Nanobody mutations against an archaeal ArsR regulator

The target is an ArsR family transcriptional regulator from a Candidatus Bathyarchaeota archaeon.

Target sequence: MEIEEVFSSKPRMKILRLVARLGALNVSDIARRIKLNYSTTNQHLKLLEAEGILQQRVYGRIRIYRFNDGAPKAIAVKNLIETWEQNK

Starting nanobody, numbered sequentially along the chain: QVQLVESGGGLVQPGGSLRLSCAASGFTISNYEMSWVRQAPGEGFEWVSSITKRGTTFDGDSAKGRFTTSRDDAKNTLYLQMSNLQPEDTGVYYCATLREKYNKWYIASWGQGTQVTVSS

In silico complex, binder last:
């Protein structure tokens, strides 16, 4: 998926900013904080996982999303967001 | 035979500290992401924290600023340093390994747990 397609969605950018700030969150908490329904939020998270930016961990019924610390692309995206947020 | 044995729980007063240990046998933790989960009486599991094989930590809301997860791969042991404990931290604490199945990561093994009780 092209970079502009990934980053052209305001909801996806809100998710990335939230996860960069808070580290790791469950899907319901992400949905609540970005004010979208669970299903739409989950679709964005699955896309970000498929791109290797976020990764999912499952603890019973709870699904946690966080940046993929093993992927240079994910590290670069996180660093971009952190630097941007610190210099707004 | 894969085995995880948690220890270090006990009774503490509010504001107190505990260090939990999880000794692994039958496998080397160096190849695995390790996690702490807990269960309060009458409640479901809560994810507490995780540490990747690279040493990156991820903390749940309950752990942020109070708990530190670490690993000693040479001793095949996972640790949870807990500080400023409060009554809502009471529960059984489990360590767990994660395994990938169909490109998703699930709890593969966990131990018997160690009881942490925080009361005045």
């Amino acid at each position: 998926m092209e970079i502009e397609e990934v980053f052209s969605s305001k909801p996806r950018m809100k998710i990335l900013r939230l996860v960069a700030r808070l580290g790791a969150l469950n899907v319901s908490d992400i949905a609540r904080r970005i004010k979208l329904n669970y299903s739409t939020t989950n679709q964005h998270l699955k896309l970000l996982e498929a791109e290797g930016i976020l990764q999912q961990r499952v603890y019973g019924r709870i699904r946690i999303y966080r940046f993929n610390d093993g992927a240079p692309k994910a590290i670069a995206v996180k660093n971009l967001i952190e630097t941007w947020e610190q210099n707004k | 035979q894969v085995q995880l044995v948690e220890s270090g729980g006990g009774l503490v007063q509010p504001g107190g500290s505990l260090r939990l240990s999880c000794a692994a046998s039958g496998f080397t933790i160096s190849n695995y992401e390790m996690s702490w989960v807990r269960q309060a009486p009458g409640e479901g599991f809560e994810w507490v924290s995780s540490i990747t094989k690279r040493g990156t930590t991820f903390d749940g809301d309950s752990a942020k600023g109070r708990f530190t997860t670490s690993r000693d791969d040479a001793k095949n042991t996972l640790y949870l340093q807990m500080s400023n404990l409060q009554p809502e931290d009471t529960g059984v604490y489990y360590c767990a390994t994660l395994r990938e199945k169909y490109n998703k990561w699930y709890i593969a093994s966990w131990g018997q747990g160690t009881q942490v009780t925080v009361s005045s």

Every structure and binding effect described here is predicted by computer rather than measured at the bench.

We begin with E to Q at position 33, in the binder's CDR1. The starting design cannot be placed reliably on the target, so E33 has no contacts we can assign. The mutation is predicted to weaken binding. It removes a negative charge while keeping the shape, but the placement stays uncertain, and we keep the starting design as the current lead.

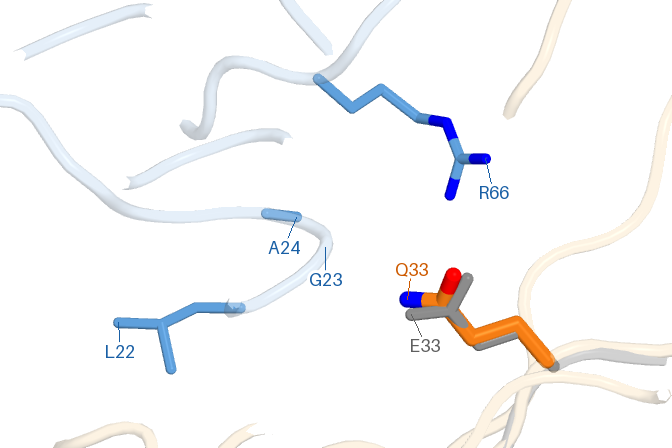
E to Q at position 33 near target L22, G23, A24 and R66, with the old binder laid onto the new pose, the old side chain gray, the new one orange and target residues blue. In every panel, a dashed line is a polar contact in that particular model; only those that persist from model to model count as bonds in the text.

Next come two mutations, T to R at position 52 in CDR2 and I to F at position 107 in CDR3, neither with established contacts. This variant is inferior by the score. Both side chains grow, but without a dependable structure we cannot blame either.

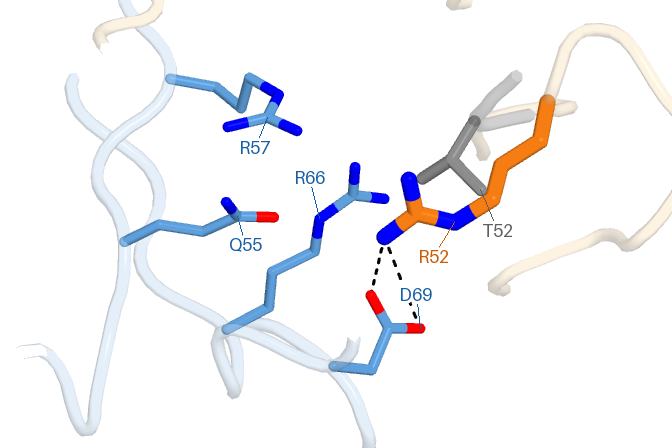
T to R at position 52, with target Q55, R57, R66 and D69.

Now take F to R at position 58, in CDR2, where the ring has no known partner. Predicted binding weakens. Trading an aromatic ring for a flexible, charged chain leaves the complex unresolved, so contacts offer no explanation.

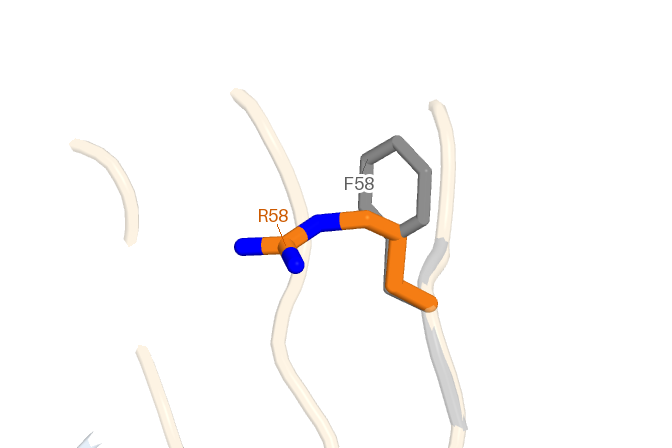
F to R at position 58, with the old binder laid onto the new pose and no target residue close enough to draw.

Nearby in CDR2, we try T to P at position 56, again with no contacts to go on. By the score, the variant is inferior. Proline restricts the backbone and removes a hydrogen-bond donor, but no trustworthy pose emerges to show whether that matters.

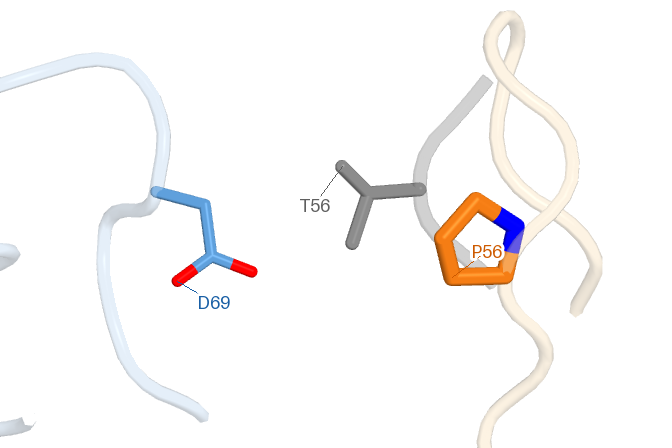
T to P at position 56, with target D69.

We then pair T to S at position 52 with F to I at position 58, two CDR2 residues without assigned partners. Together they are predicted to weaken binding. Both side chains shrink, the binder still finds no settled position, and their effects cannot be separated.

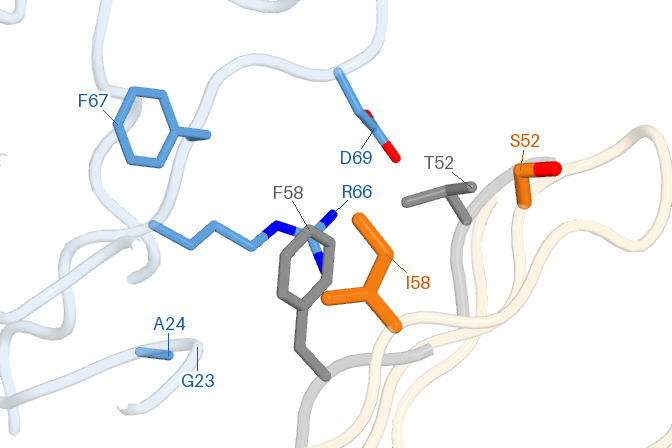
F to I at position 58 and T to S at position 52, with target G23, A24, R66, F67 and D69.

Another pair combines M to T at position 34, in CDR1, with F to Y at position 58. Neither original residue has a defined contact. This variant is far superior by the score, and both mutations enter the current lead. We now have a credible complex, in which binder Y58 rests against target G23, A24 and R66, while binder T34 makes no lasting target contact. Tyrosine may suit this partly polar patch by offering both a flat ring and a hydroxyl. But T34 could be reshaping the binder from within, so the credit belongs to the pair.

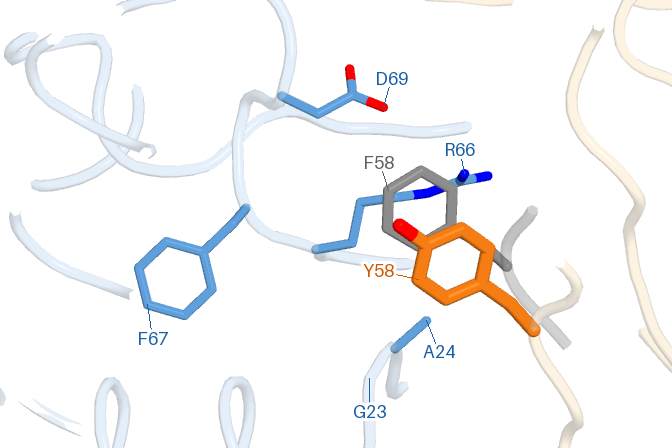
F to Y at position 58, with target G23, A24, R66, F67 and D69.

Moving to CDR3, we test Y to M at position 106, where the binder's ring lies against V58 on a target strand. The mutation is predicted to weaken binding sharply, and the complex loses its definition. Methionine is hydrophobic, but its flexible chain probably covers the valine less well than a broad ring.

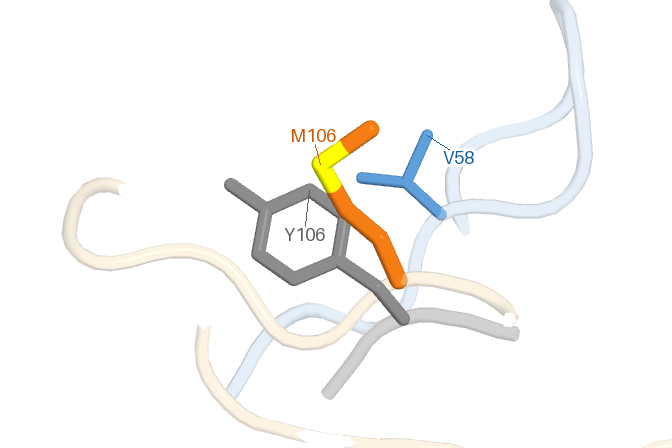
Y to M at position 106, with target V58.

The next variant combines S to N at position 35, in CDR1, with Y to N at position 106. Binder S35 touches and hydrogen-bonds to target Y59, and binder Y106 covers target V58. The score rates this variant far inferior, and no reliable pose survives. Asparagine may crowd the tyrosine at the first site or cover the valine poorly at the second, and we cannot tell which matters more.

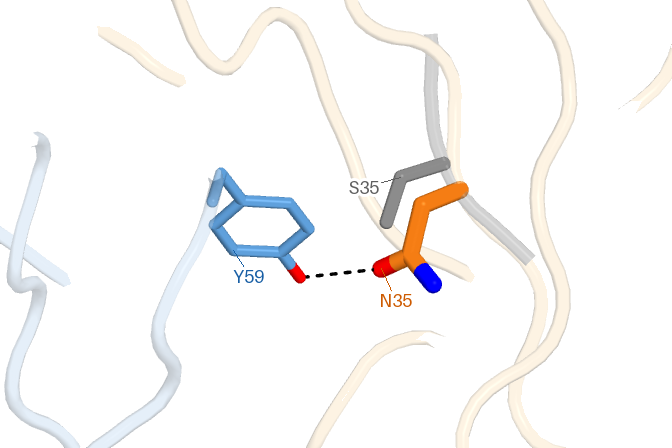
S to N at position 35, with target Y59.

Consider S to T at position 50, in CDR2. This binder serine also hydrogen-bonds to target Y59. Predicted binding becomes much weaker, and the placement turns uncertain. Threonine keeps the hydroxyl and adds only a methyl group, which suggests there is very little spare room around the target's tyrosine.

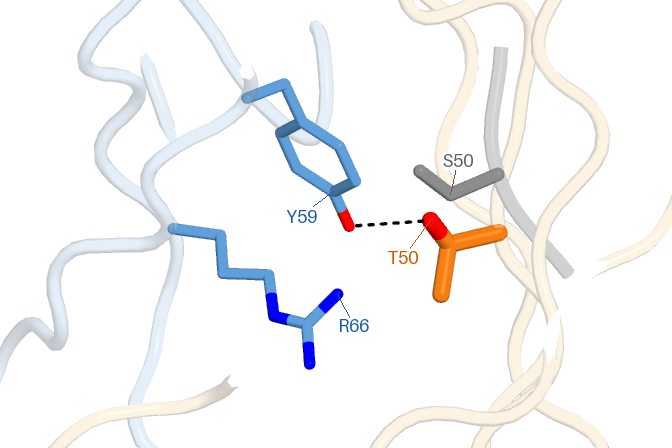
S to T at position 50, with target Y59 and R66.

Back in CDR3, we make L to I at position 98. The binder's leucine nestles against target R57 and Y59. This variant is far inferior by the score, with no dependable complex. The two side chains match in size, but isoleucine branches nearer the backbone, so the exact shape appears to matter.

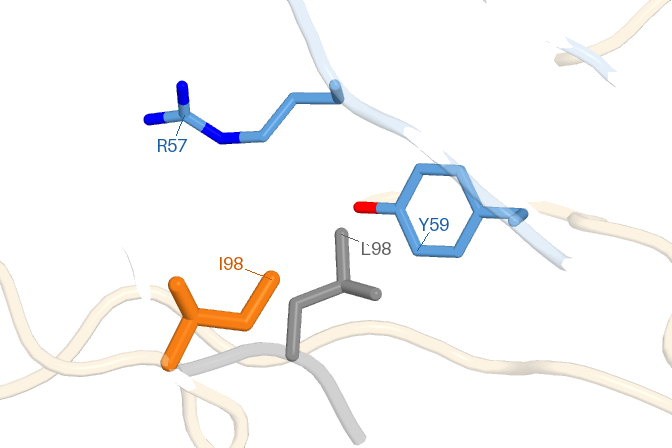
L to I at position 98, with target R57 and Y59.

Now we try D to L at position 59 of the binder, a CDR2 residue that only grazes target A24. Predicted binding is essentially unchanged, and the current lead stays. The leucine finds no consistent partner, so this position probably lies at the rim, where losing a charge costs little.

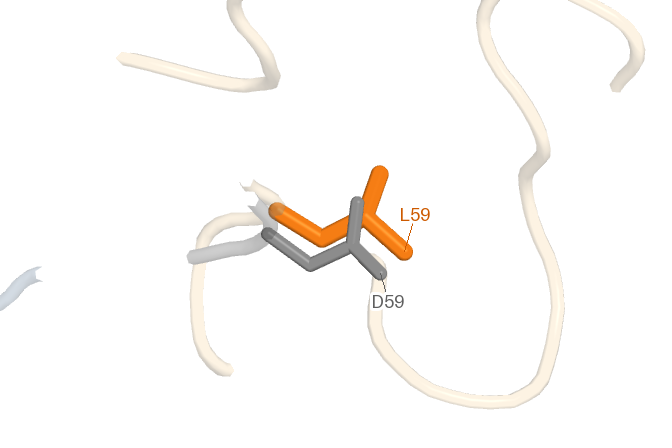
D to L at position 59, with no target residue close enough to draw.

In CDR3, we test W to F at position 105. The binder's tryptophan leans on target R57, while its backbone hydrogen-bonds to the backbone of target Q56 and V58. The mutation is predicted to strengthen binding and joins the current lead. F105 keeps those contacts and also lies against target Q55. Elsewhere, binder E100 gains a hydrogen bond to that same Q55, while binder E33 stops packing against target R57. The smaller ring probably lets the loop settle more comfortably along the target strand.

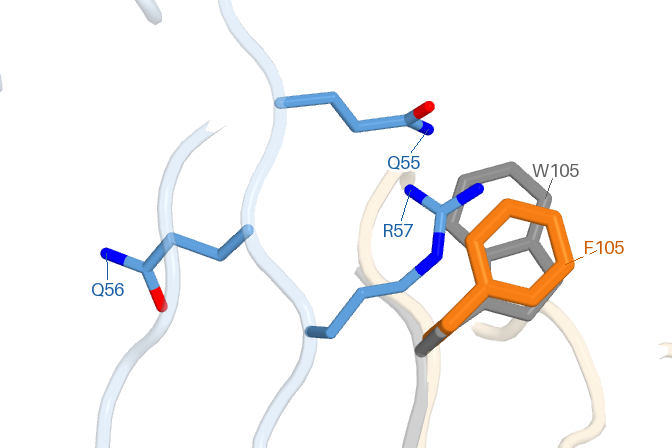
W to F at position 105, with target Q55, Q56 and R57.

We return to CDR2 for Y to W at position 58, where the binder's tyrosine sits against target G23, A24 and R66. By the score, the result is far inferior, and the pose is no longer secure. Tryptophan is still aromatic, but it may be too wide for this patch, and it lacks tyrosine's hydroxyl.

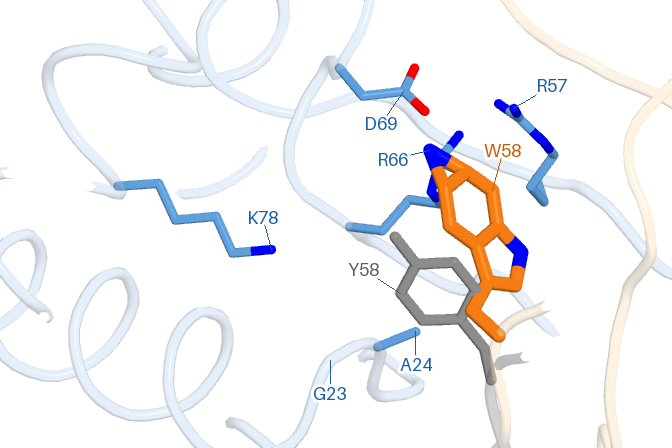
Y to W at position 58, with target G23, A24, R57, R66, D69 and K78.

Also in CDR2 is R to K at position 54, whose arginine has no persistent target contact. The score is about level, so we keep the current lead. Lysine likewise stays clear of the target, as might be expected for a like-for-like swap outside the interface. A salt bridge appears between binder D61 and target R32, without evident benefit.

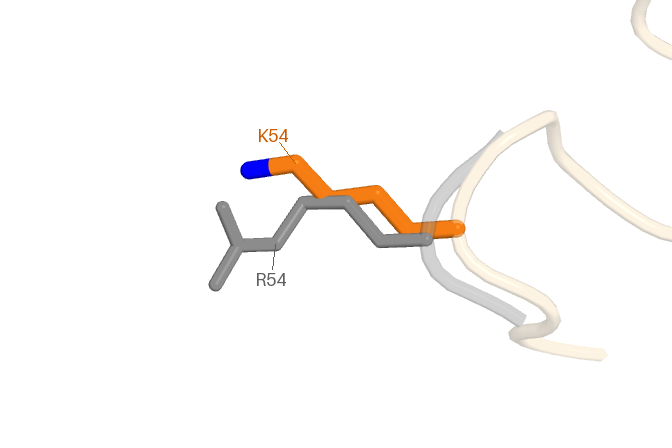
R to K at position 54, with no target residue close enough to draw.

Next is K to F at position 104, in CDR3. The binder's lysine forms a salt bridge with E49 on a target helix and rests along target Q56. This mutation is predicted to weaken binding greatly, leaving no convincing complex. Phenylalanine cannot pair with the glutamate, and that lost partnership is the likely cause.

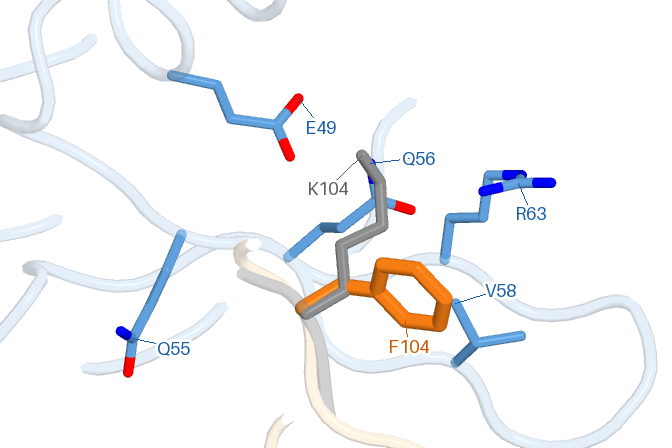
K to F at position 104, with target E49, Q55, Q56, V58 and R63.

We revisit the binder's light contact with target A24 through D to F at position 59. Predicted binding hardly moves, and the mutation is not kept. The ring only brushes A24, and binder D61 again picks up a salt bridge to target R32. With aspartate, leucine and phenylalanine performing alike, position 59 seems to contribute little.

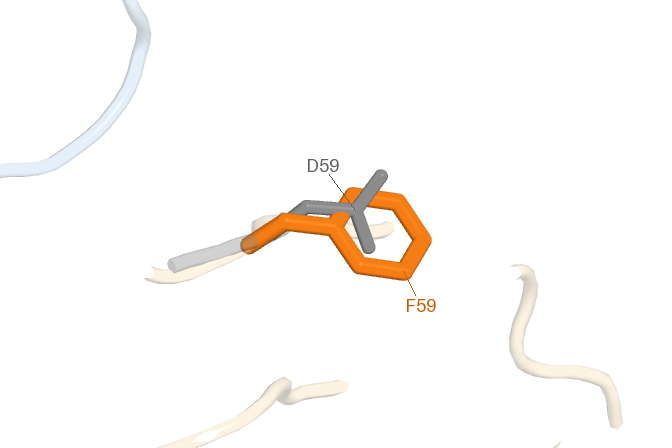
D to F at position 59, with no target residue close enough to draw.

Now take K to R at position 104, replacing the lysine that pairs with target E49 and lies along target Q56. This variant is superior by the score and becomes the current lead. Arginine preserves both contacts and adds a hydrogen bond to Q56. Its broad charged tip can serve two partners at once, which apparently outweighs its closeness to the positive charge of target R63.

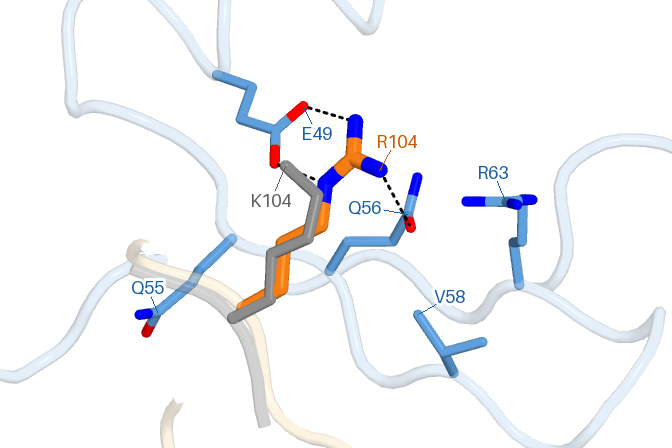
K to R at position 104, with target E49, Q55, Q56, V58 and R63.

We then combine T to Y at position 52 with F to Y at position 105. Binder T52 just reaches target R66, while binder F105 lies against target Q55 and R57 and pairs through its backbone with target Q56 and V58. The combination is predicted to weaken binding severely, and the placement becomes unreliable. A bulky ring at 52 could crowd R66, or the added hydroxyl at 105 could fit poorly, but neither is tested alone.

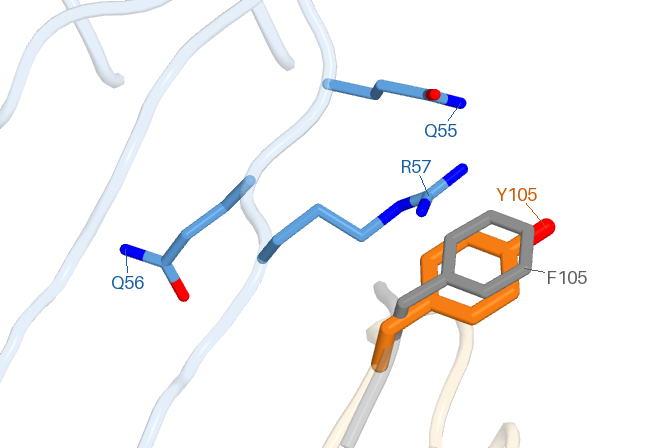
F to Y at position 105, with target Q55, Q56 and R57.

Consider also L to A at position 98, where the binder's leucine meets target R57 and Y59. The score marks this variant as far inferior, with no well-defined complex. Alanine probably leaves a gap. Taken with the isoleucine result, this suggests the site needs both the bulk and the shape of leucine.

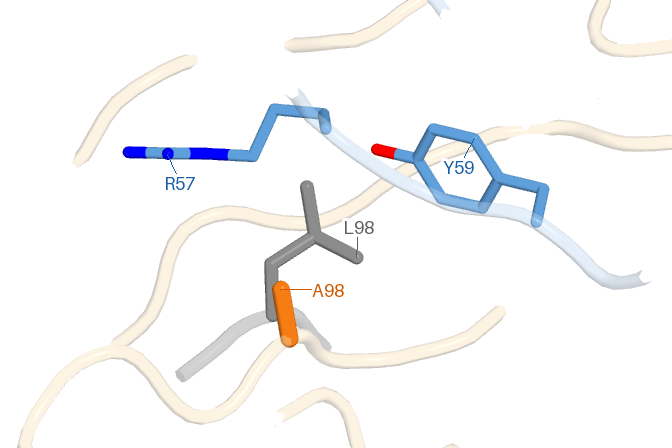
L to A at position 98, with target R57 and Y59.

The best design overall carries M to T at position 34, F to Y at position 58, R in place of K at position 104, and W to F at position 105. It is far superior to the start by the score, and its interface is predicted with confidence.

Final sequence: QVQLVESGGGLVQPGGSLRLSCAASGFTISNYETSWVRQAPGEGFEWVSSITKRGTTYDGDSAKGRFTTSRDDAKNTLYLQMSNLQPEDTGVYYCATLREKYNRFYIASWGQGTQVTVSS

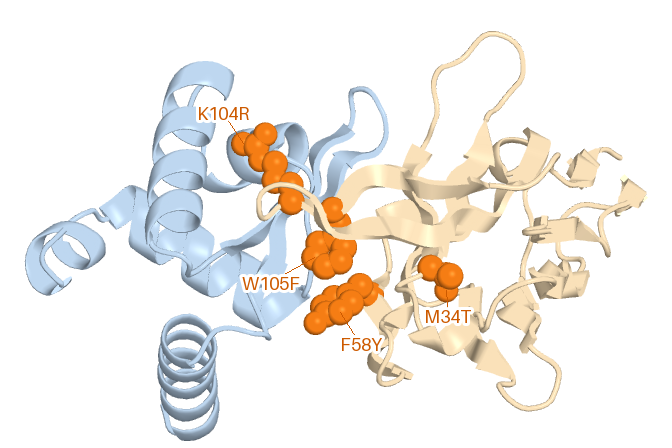
The whole final complex, with the target pale blue, the binder pale orange and the side chains that differ from the start as orange spheres.

So what does this target want? The predictions favor a close fit around target Y59, with small hydroxyl side chains at binder positions 35 and 50 and leucine at 98. Binder I107 and the framework residues V37 and W47 complete that pocket, though none is tested alone.

Along the target strand from Q55 to V58, they favor backbone pairing with phenylalanine at binder position 105, tyrosine at 106 to cover the valine, and a positive charge at 104, preferably arginine, to meet target E49. Binder E100 and N103 add hydrogen bonds to target Q55. In the final model, binder E33 forms salt bridges with target R57 and R66. Binder Y58, which arrives together with T34, covers target G23, A24 and R66 and hydrogen-bonds to target D69.

The predictions argue against crowding or hollowing out the pocket for target Y59, enlarging the binder's ring at 58, removing its ring at 106, or giving up its charge at 104. Binder positions 54 and 59 tolerate the substitutions tried, but offer no predicted gain.